Recognition of a CAP domain by a minibinder

A protein surface that mixes histidines, asparagines and exposed backbone with a few hydrophobic side chains poses a problem of compensation. Each polar group that a partner covers gives up water and needs a well-placed hydrogen bond in return, while the nonpolar patches call for a matching shape. Here such a surface belongs to a CAP domain-containing protein from Flavobacteriaceae, and the partner is a 63-residue minibinder. All structures and binding effects described are computed rather than measured.

Target sequence: MRLLLVSLIMVFLASSCSPDPIEPTDIPSAINAVEVEHELLGIVNAHRSALGQGDLAFSPVAYEHANDHNDYMVATGSLSHHNFSLRASQISSETNAEFVAENIAKGYSTAAEAFQNWLDSPNHKNTLEDDFTHTAISVKVDDNGTFYYTQLFYR

Starting binder sequence: MYFIFELEDDSIPYPDELEGLDLTPVSSKNGIKWLEVSKNKKISEEEAKKIVEDFIKEYKKKK

Co-folded model of the target and the binder:
């Protein structure tokens, strides 16, 4: 009387003919418009100051994640909050932040235009004016000269 | 109009604009996640919620 235990180790190789999204680790770094980044942070903090709010402090942690998301958007030509939950989780892990939010924009040639677009949208405006403490802004340029904007906020 | 749409699945690549709605995601450390939604056209809150729900449904069909 023999009990045969067959252990089947299945290695699943799933081939898909559908287009796959670009993975973050495969995305090249696009060129930063650093002067626009600095100008936009200044505009945001001037707006907050006019409302009697505290300035947002620059965060190198948020800047890394904003750049990574901007590289994704430049590479795909998309304007989306793809992987926001991952960015938020990573920021919280590194900074102990309680809340994370994100504003994005595409196709504005100046910091002032991008800012006005956010200000004209009630929910983007609420994020700009909310009780955050830290921020970072990434502005990146694609091969056609199109600007992509990502601002991350946390407290 | 501004309202909050609470999420169970925030991995979905929500667009910044969807059918006249502006969408911004928020995440809390406690795992509560939501979209802040504003309307740039005149529709009811129920209609706006349906637009977001239909997007989620269509995305899940394509996966």
């Amino acid at each position: 009387m023999r009990l045969l235990l067959v252990s089947l180790i299945m290695v699943f190789l799933a081939s898909s003919c559908s287009p796959d999204p670009i993975e973050p680790t495969d995305i090249p770094s696009a060129i930063n418009a650093v002067e626009v980044e600095h100008e936009l942070l200044g505009i945001v903090n001037a707006h907050r100051s006019a409302l009697g709010q505290g300035d947002l402090a620059f965060s190198p942690v948020a800047y890394e994640h904003a750049n990574d998301h901007n590289d994704y958007m430049v590479a795909t030509g998309s304007l989306s909050h793809h992987n926001f939950s991952l960015r938020a989780s990573q920021i919280s892990s590194e900074t102990n932040a309680e809340f994370v939010a994100e504003n994005i924009a595409k196709g504005y040639s100046t910091a002032a235009e991008a800012f006005q677009n956010w200000l004209d949208s009630p929910n983007h405006k609420n994020t700009l004016e909310d009780d955050f403490t830290h921020t970072a802004i990434s502005v990146k340029v694609d091969d056609n000269g199109t600007f992509y904007y990502t601002q991350l906020f946390y407290r | 109009m501004y309202f909050i749409f609470e999420l169970e699945d925030d991995s979905i690549p929500y667009p910044d604009e969807l059918e006249g709605l502006d969408l911004t995601p928020v995440s809390s450390k406690n795992g509560i996640k939501w979209l802040e939604v504003s309307k740039n056209k005149k529709i009811s809150e129920e209609e706006a919620k349906k637009i977001v729900e239909d997007f989620i449904k269509e995305y899940k069909k394509k996966k």

In the starting model, the binder's second strand runs across the site, from target Ser121 and Asn123 to Phe84 and Val100. The preceding loop meets target Leu79, His81 and Ser85, and the first and third strands both reach Asn123. Throughout, residues numbered up to 63 are the binder's, and those with higher numbers are the target's.

The first mutant, Leu23→Ile + Ser28→Asp, alters the second strand, where Leu23 has a backbone hydrogen bond to target His81 and Ser28 rests against Phe99. The predicted affinity conferred by the pair exceeds that of the starting design. Both contacts persist, and binder Tyr2 gains packing and a hydrogen bond with target Asn126. The preference of isoleucine for strands may help, but the substitutions are not tested separately. Both are carried forward.

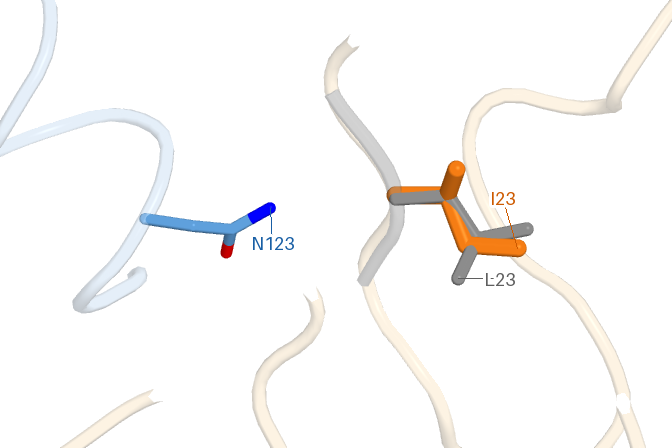
Leu23→Ile near target Asn123, with the old side chain in gray, the new one in orange and the target in blue. In every panel, a dashed line is a polar contact in that particular model; a bond that most other predictions lack is treated as absent in the text.

Thr24→Asn replaces a second-strand residue that hydrogen-bonds to target Asn123 and lies against His124. Given this substitution, the binder is expected to bind far worse than the best design so far. Asn24 bonds to target Asn103, His124 and Thr127, but binder Asp10, Trp34 and Ser38 lose contacts. In this setting, satisfying the amide may shift the rest of the interface.

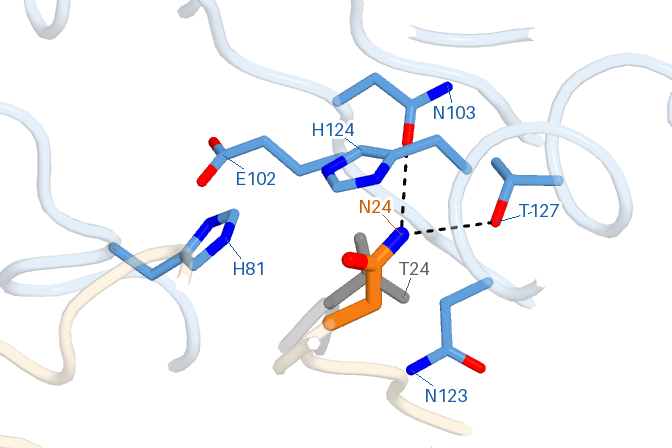
Thr24→Asn among target Asn103, Asn123, His124 and Thr127.

Asp22→Glu + Val26→Ile enlarges two side chains on the same strand. Asp22 bonds to target Ser121 and Asn123 and touches His124, while Val26 only grazes Phe84, Val100 and Ala101. With these substitutions, the modelled interaction is severely undermined. Glu22 keeps the hydrogen bonds but leaves His124, Ile26 adds no packing, and binder Tyr2 and Trp34 lose theirs. The longer acid may fit poorly, although its effect is not isolated.

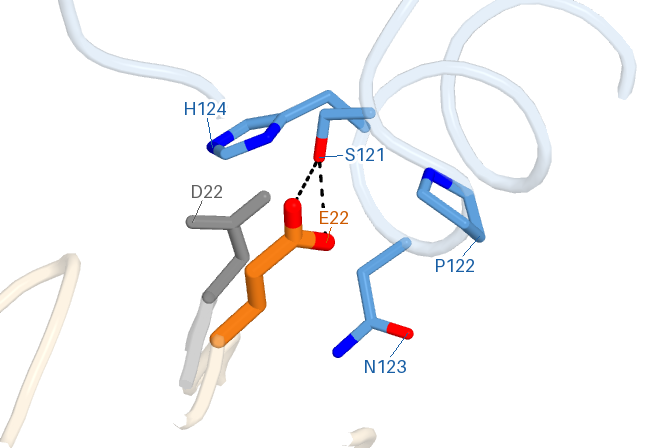
Asp22→Glu beside target Ser121, Pro122, Asn123 and His124.

Pro25→Arg changes the middle of the second strand, where proline nestles against target His81, Phe84 and Glu102. The computed affinity trails far behind that of the best design so far. No reliable bound arrangement emerges, so new contacts cannot be assigned. A long, charged side chain plausibly lacks room here, even with a glutamate nearby.

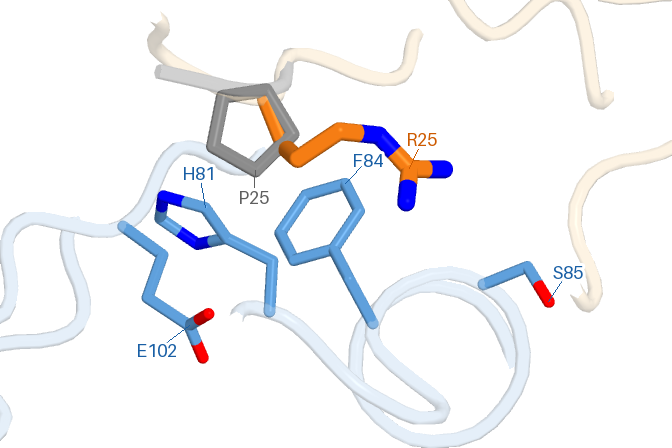
Pro25→Arg with target His81, Phe84, Ser85 and Glu102.

Pro25→Phe + Lys29→Gly replaces the same proline along with a loop lysine that touches target Glu98 and pairs with its backbone. So altered, the binder is predicted to bind much more weakly. Its placement on the target is again uncertain. The aromatic ring could crowd the site, or glycine could loosen the loop.

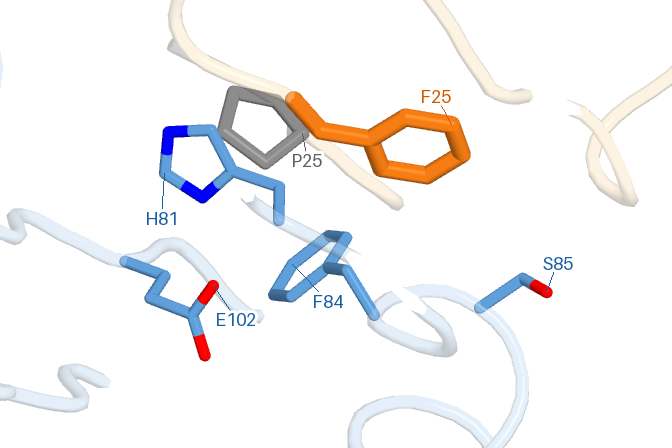
Pro25→Phe with target His81, Phe84, Ser85 and Glu102.

Tyr14→His affects a loop residue whose main chain bonds to that of target His81. Due to this substitution, the predicted interaction is greatly weakened. The model settles on no dependable complex. A backbone bond, which histidine could also make, does not explain the loss; perhaps the tyrosine ring helps to shape the loop.

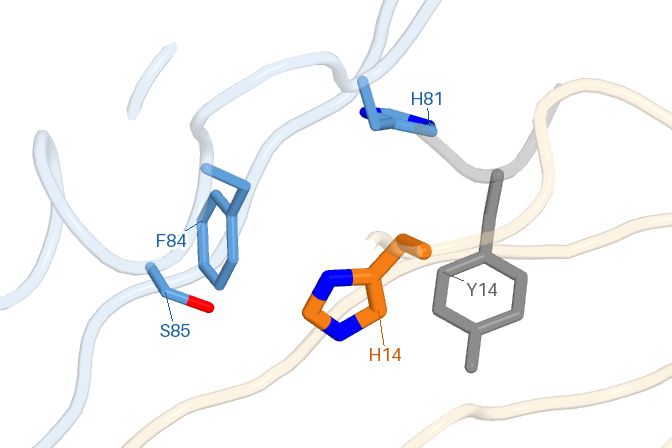
Tyr14→His near target His81, Phe84 and Ser85.

Pro25→Ala + Glu36→Asp trims the proline facing target His81 and Phe84 and shortens a third-strand acid that bonds to Asn123 and Asn126. The expected affinity falls below that of the best design so far. Ala25, which has the backbone NH that proline lacks, pairs with target Glu102. However, Asp36 no longer bonds to Asn126, and binder Thr24 loses its bond to Asn123. These losses, or the small size of alanine, may outweigh the gain.

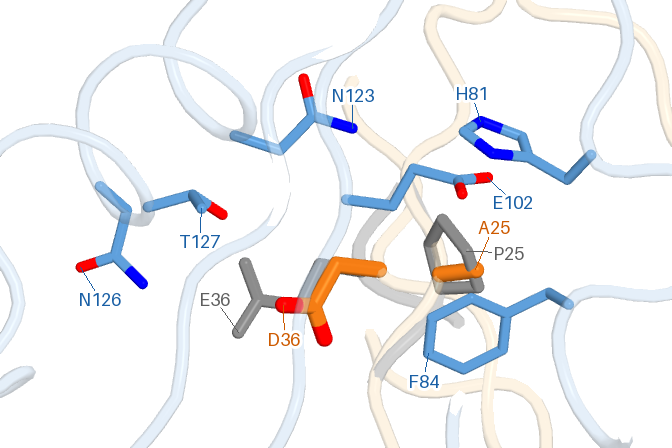
Pro25→Ala + Glu36→Asp with target His81, Phe84, Glu102, Asn123 and Asn126.

Asp22→Gln + Ser27→Phe removes the charge beside target Ser121 and His124 and replaces a strand serine that touches Phe84 and pairs with Val100. With both substitutions, the binder is expected to bind far worse. Phe27 spreads onto target Ala88, Ser89 and Ser92, but Gln22 leaves His124 and binder Tyr2 parts from Asn126. Either substitution could be responsible, and the broader aromatic contact evidently does not compensate.

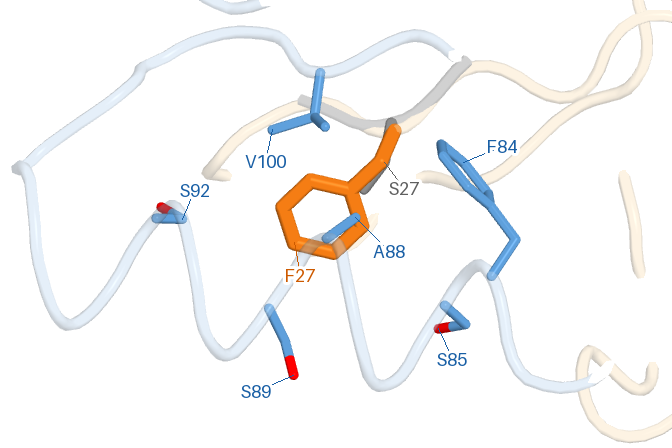
Ser27→Phe with target Phe84, Ala88, Ser89, Ser92 and Val100.

Pro25→Val returns to the proline lying against target His81, Phe84 and Glu102. The predicted affinity conferred by valine exceeds that of the best design so far. Val25 keeps the contact with both rings and forms a backbone hydrogen bond with Glu102. It probably offers the same free NH as alanine with better filling and a stronger preference for strands, yet without the bulk of arginine or phenylalanine. Valine is retained.

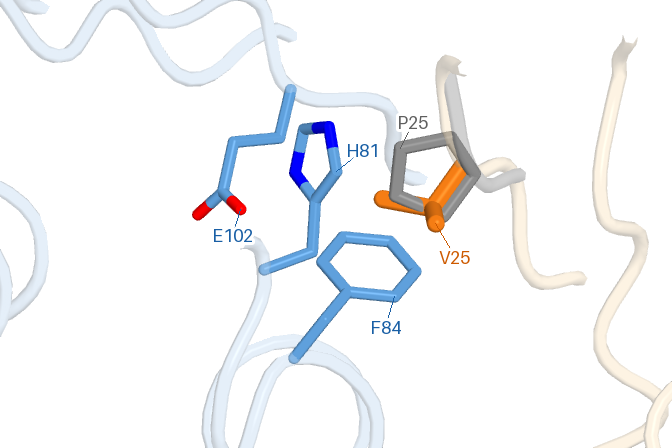
Pro25→Val against target His81, Phe84 and Glu102.

Asp16→Asn neutralizes a loop residue that touches target Leu79 and Ile104, pairs with the Leu79 backbone and bonds to His124. Given this substitution, the binder is predicted to bind worse. Asn16 makes the same contacts, so they do not account for the result. A carboxylate may simply be the stronger partner for the histidine in this arrangement.

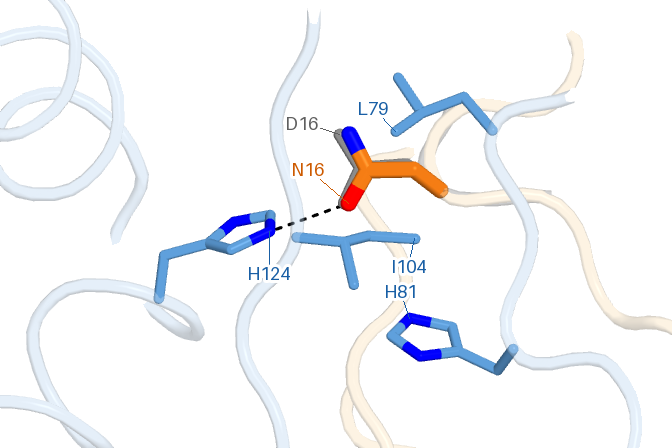
Asp16→Asn with target Leu79, His81, Ile104 and His124.

Asp16→Asn + Thr24→Asn changes two residues that both contact target His124, with Thr24 also bonding to Asn123. Due to the pair, the computed interaction is badly undermined. No trustworthy complex is obtained. The result agrees with the earlier behavior of each substitution, and suggests that neither amide rescues the other in this sequence.

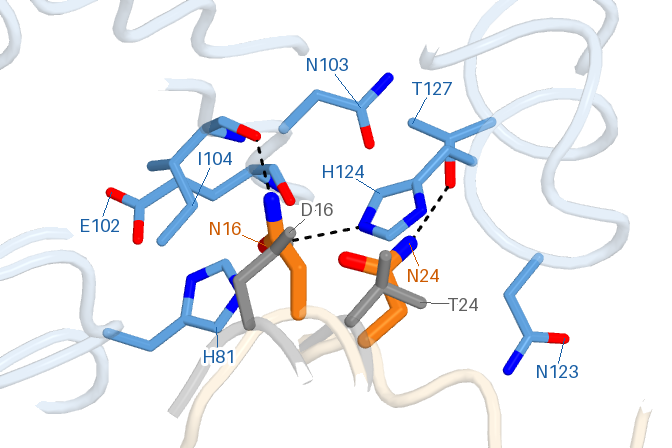
Asp16→Asn + Thr24→Asn with target His81, Asn103, Ile104, Asn123 and His124.

Tyr2→Trp + Asp16→Glu + Ile23→Glu + Tyr59→Trp ranges more widely. First-strand Tyr2 contacts target Asn123 and Asn126, Asp16 bonds to His124, Ile23 has a backbone bond to His81, and helical Tyr59 has no lasting contact. The modelled affinity lies far below that of the best design so far. With no well-defined complex, the effects of larger rings and altered acids cannot be separated.

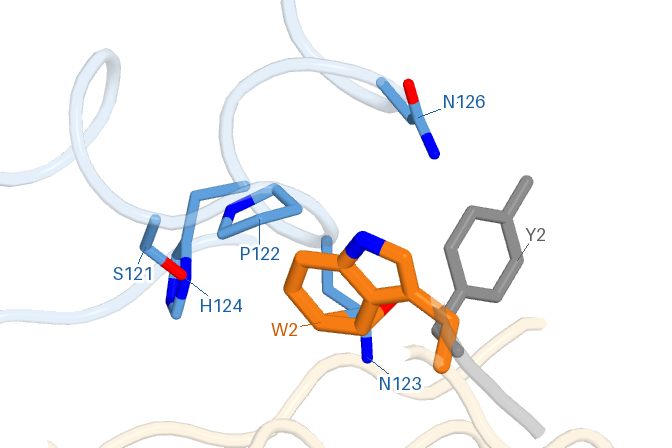
Tyr2→Trp near target Pro122, Asn123 and Asn126.

Asp10→Phe + Glu36→Trp replaces a loop acid touching target Ser85 and the strand acid with a backbone bond to Asn123. Carrying these aromatics, the binder is expected to bind much worse. It cannot be placed with confidence, possibly because one or both rings cover polar groups without replacing their bonds to water.

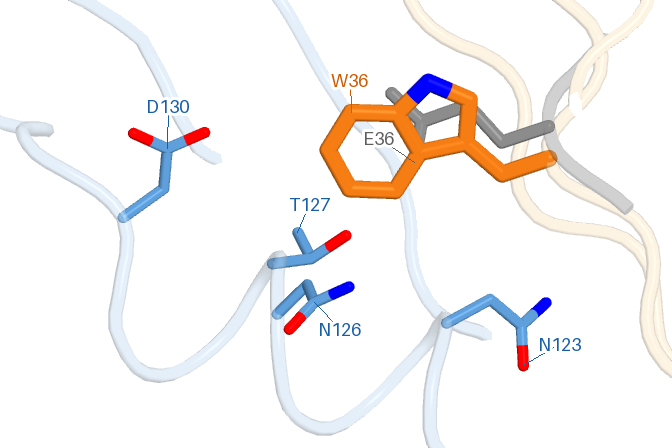
Glu36→Trp with target Asn123, Asn126, Thr127 and Asp130.

Tyr2→Ile + Asp16→Glu + Lys29→Arg + Glu36→Ser alters residues that bond to target Asn126, His124, Glu98 and Asn123, respectively. With this set, the predicted interaction is sharply weakened. Arg29 and Ser36 preserve the old contacts, and Ile2 packs against Pro122, Asn123 and Asn126 without a hydrogen bond. Glu16 abandons Ile104 and His124 and merely brushes Leu79 and Ser80, which makes its extra length a likely, though unproven, cause.

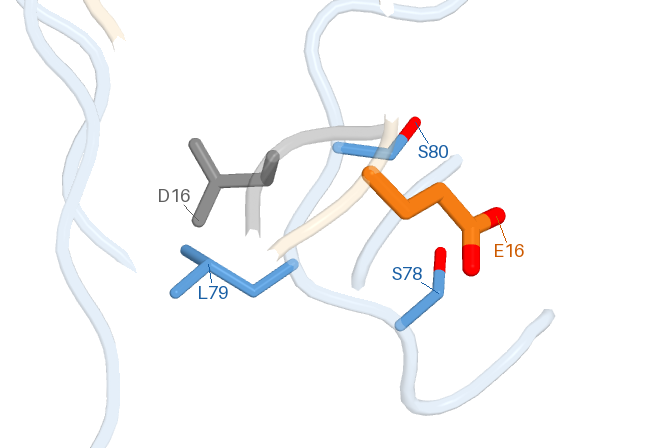
Asp16→Glu near target Ser78, Leu79 and Ser80, with the old binder overlaid on the new pose.

Leu7→Ile + Glu36→Arg changes a loop residue with no persistent target contact and reverses the charge at position 36, now attached only by its backbone bond to Asn123. The computed affinity surpasses that of the best design so far. Arg36 adds hydrogen bonds to target Asn123 and Thr127, while Ile7 skims Phe84 and Ser85. Binder Asp10 gains bonds to Asn83 and Phe84, although Tyr2, Pro13 and Asp16 give up contacts. The long hydrogen-bond donor, a resettled loop or both may explain the gain. Both substitutions are kept.

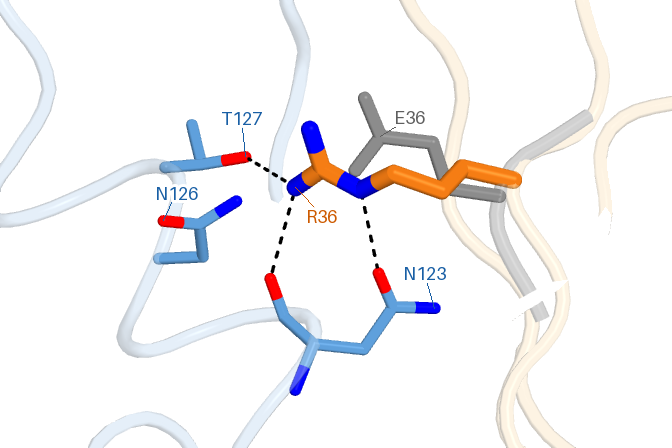
Glu36→Arg with target Asn123, Asn126 and Thr127.

Tyr2→Phe + Asp16→Asn + Thr24→Asn + Lys63→Gln is built on that design. There Tyr2 scarcely reaches target Asn126, Asp16 contacts Leu79, Ile104 and His124, Thr24 bonds to the Glu102 backbone, and terminal Lys63 has no stable contact. Given these substitutions, the binder is predicted to bind better. Phe2 lies against Asn123 and Asn126, Asn16 bonds to His124 and the Ile104 backbone, and Asn24 links His81, Asn103 and the Glu102 backbone. Binder Arg36 gains packing, while Val25 loses its bond to Glu102. Since the same asparagines were unfavorable earlier, their effect appears to depend on their surroundings, perhaps on Arg36, Ile7 or Phe2. No single substitution can be credited, and all four are kept.

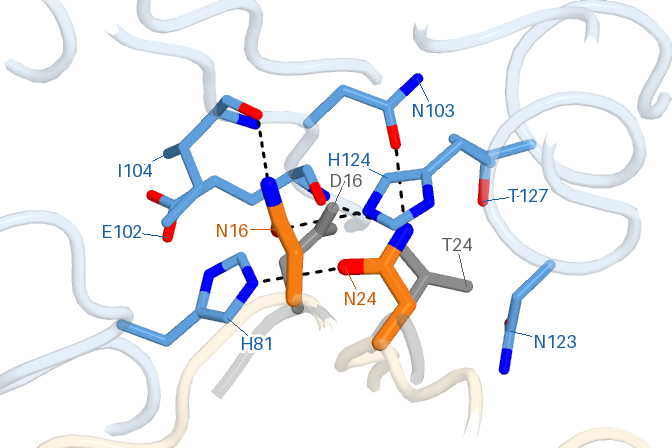
Thr24→Asn + Asp16→Asn with target His81, Glu102, Asn103, Ile104 and His124.

This mutant is the best design overall, with a confidently modelled interface and far better predicted binding than the starting design.

Final binder sequence: MFFIFEIEDDSIPYPNELEGLDINVVSDKNGIKWLRVSKNKKISEEEAKKIVEDFIKEYKKKQ

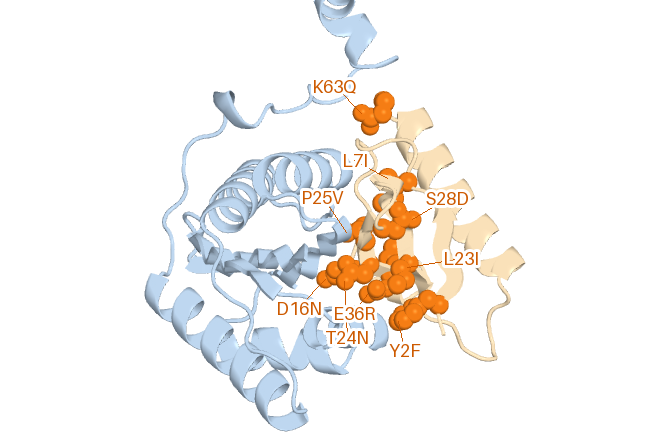
The final complex, with the target in pale blue, the binder in pale orange and the side chains that differ from the start as orange spheres.

The predictions favor a binder that pairs its backbone with the target's, at positions 10, 14 and 27, and surrounds a compact hydrophobic contact with well-placed polar groups. That contact is position 25, where valine suits target His81 and Phe84. Among the polar positions, the favored design has Asp10 against the target segment from Asn83 to Leu86, Asp22 at Ser121 and Asn123, and the long donor Arg36 at Asn123 and Thr127. It keeps tyrosine at 14 and an aromatic ring at 2. Positions 16 and 24 take short hydrogen-bonding side chains, with asparagines favored only in the company of the other final substitutions, and aspartate and threonine preferred in the earlier settings.

The predictions disfavor arginine at 25 and histidine at 14. On the weaker evidence of combined substitutions, they also argue against longer side chains at 16 and 22 and against large aromatics at 10, 25, 27 and 36. On this surface, an added contact seems worthwhile only when the surrounding hydrogen-bond network can accommodate it.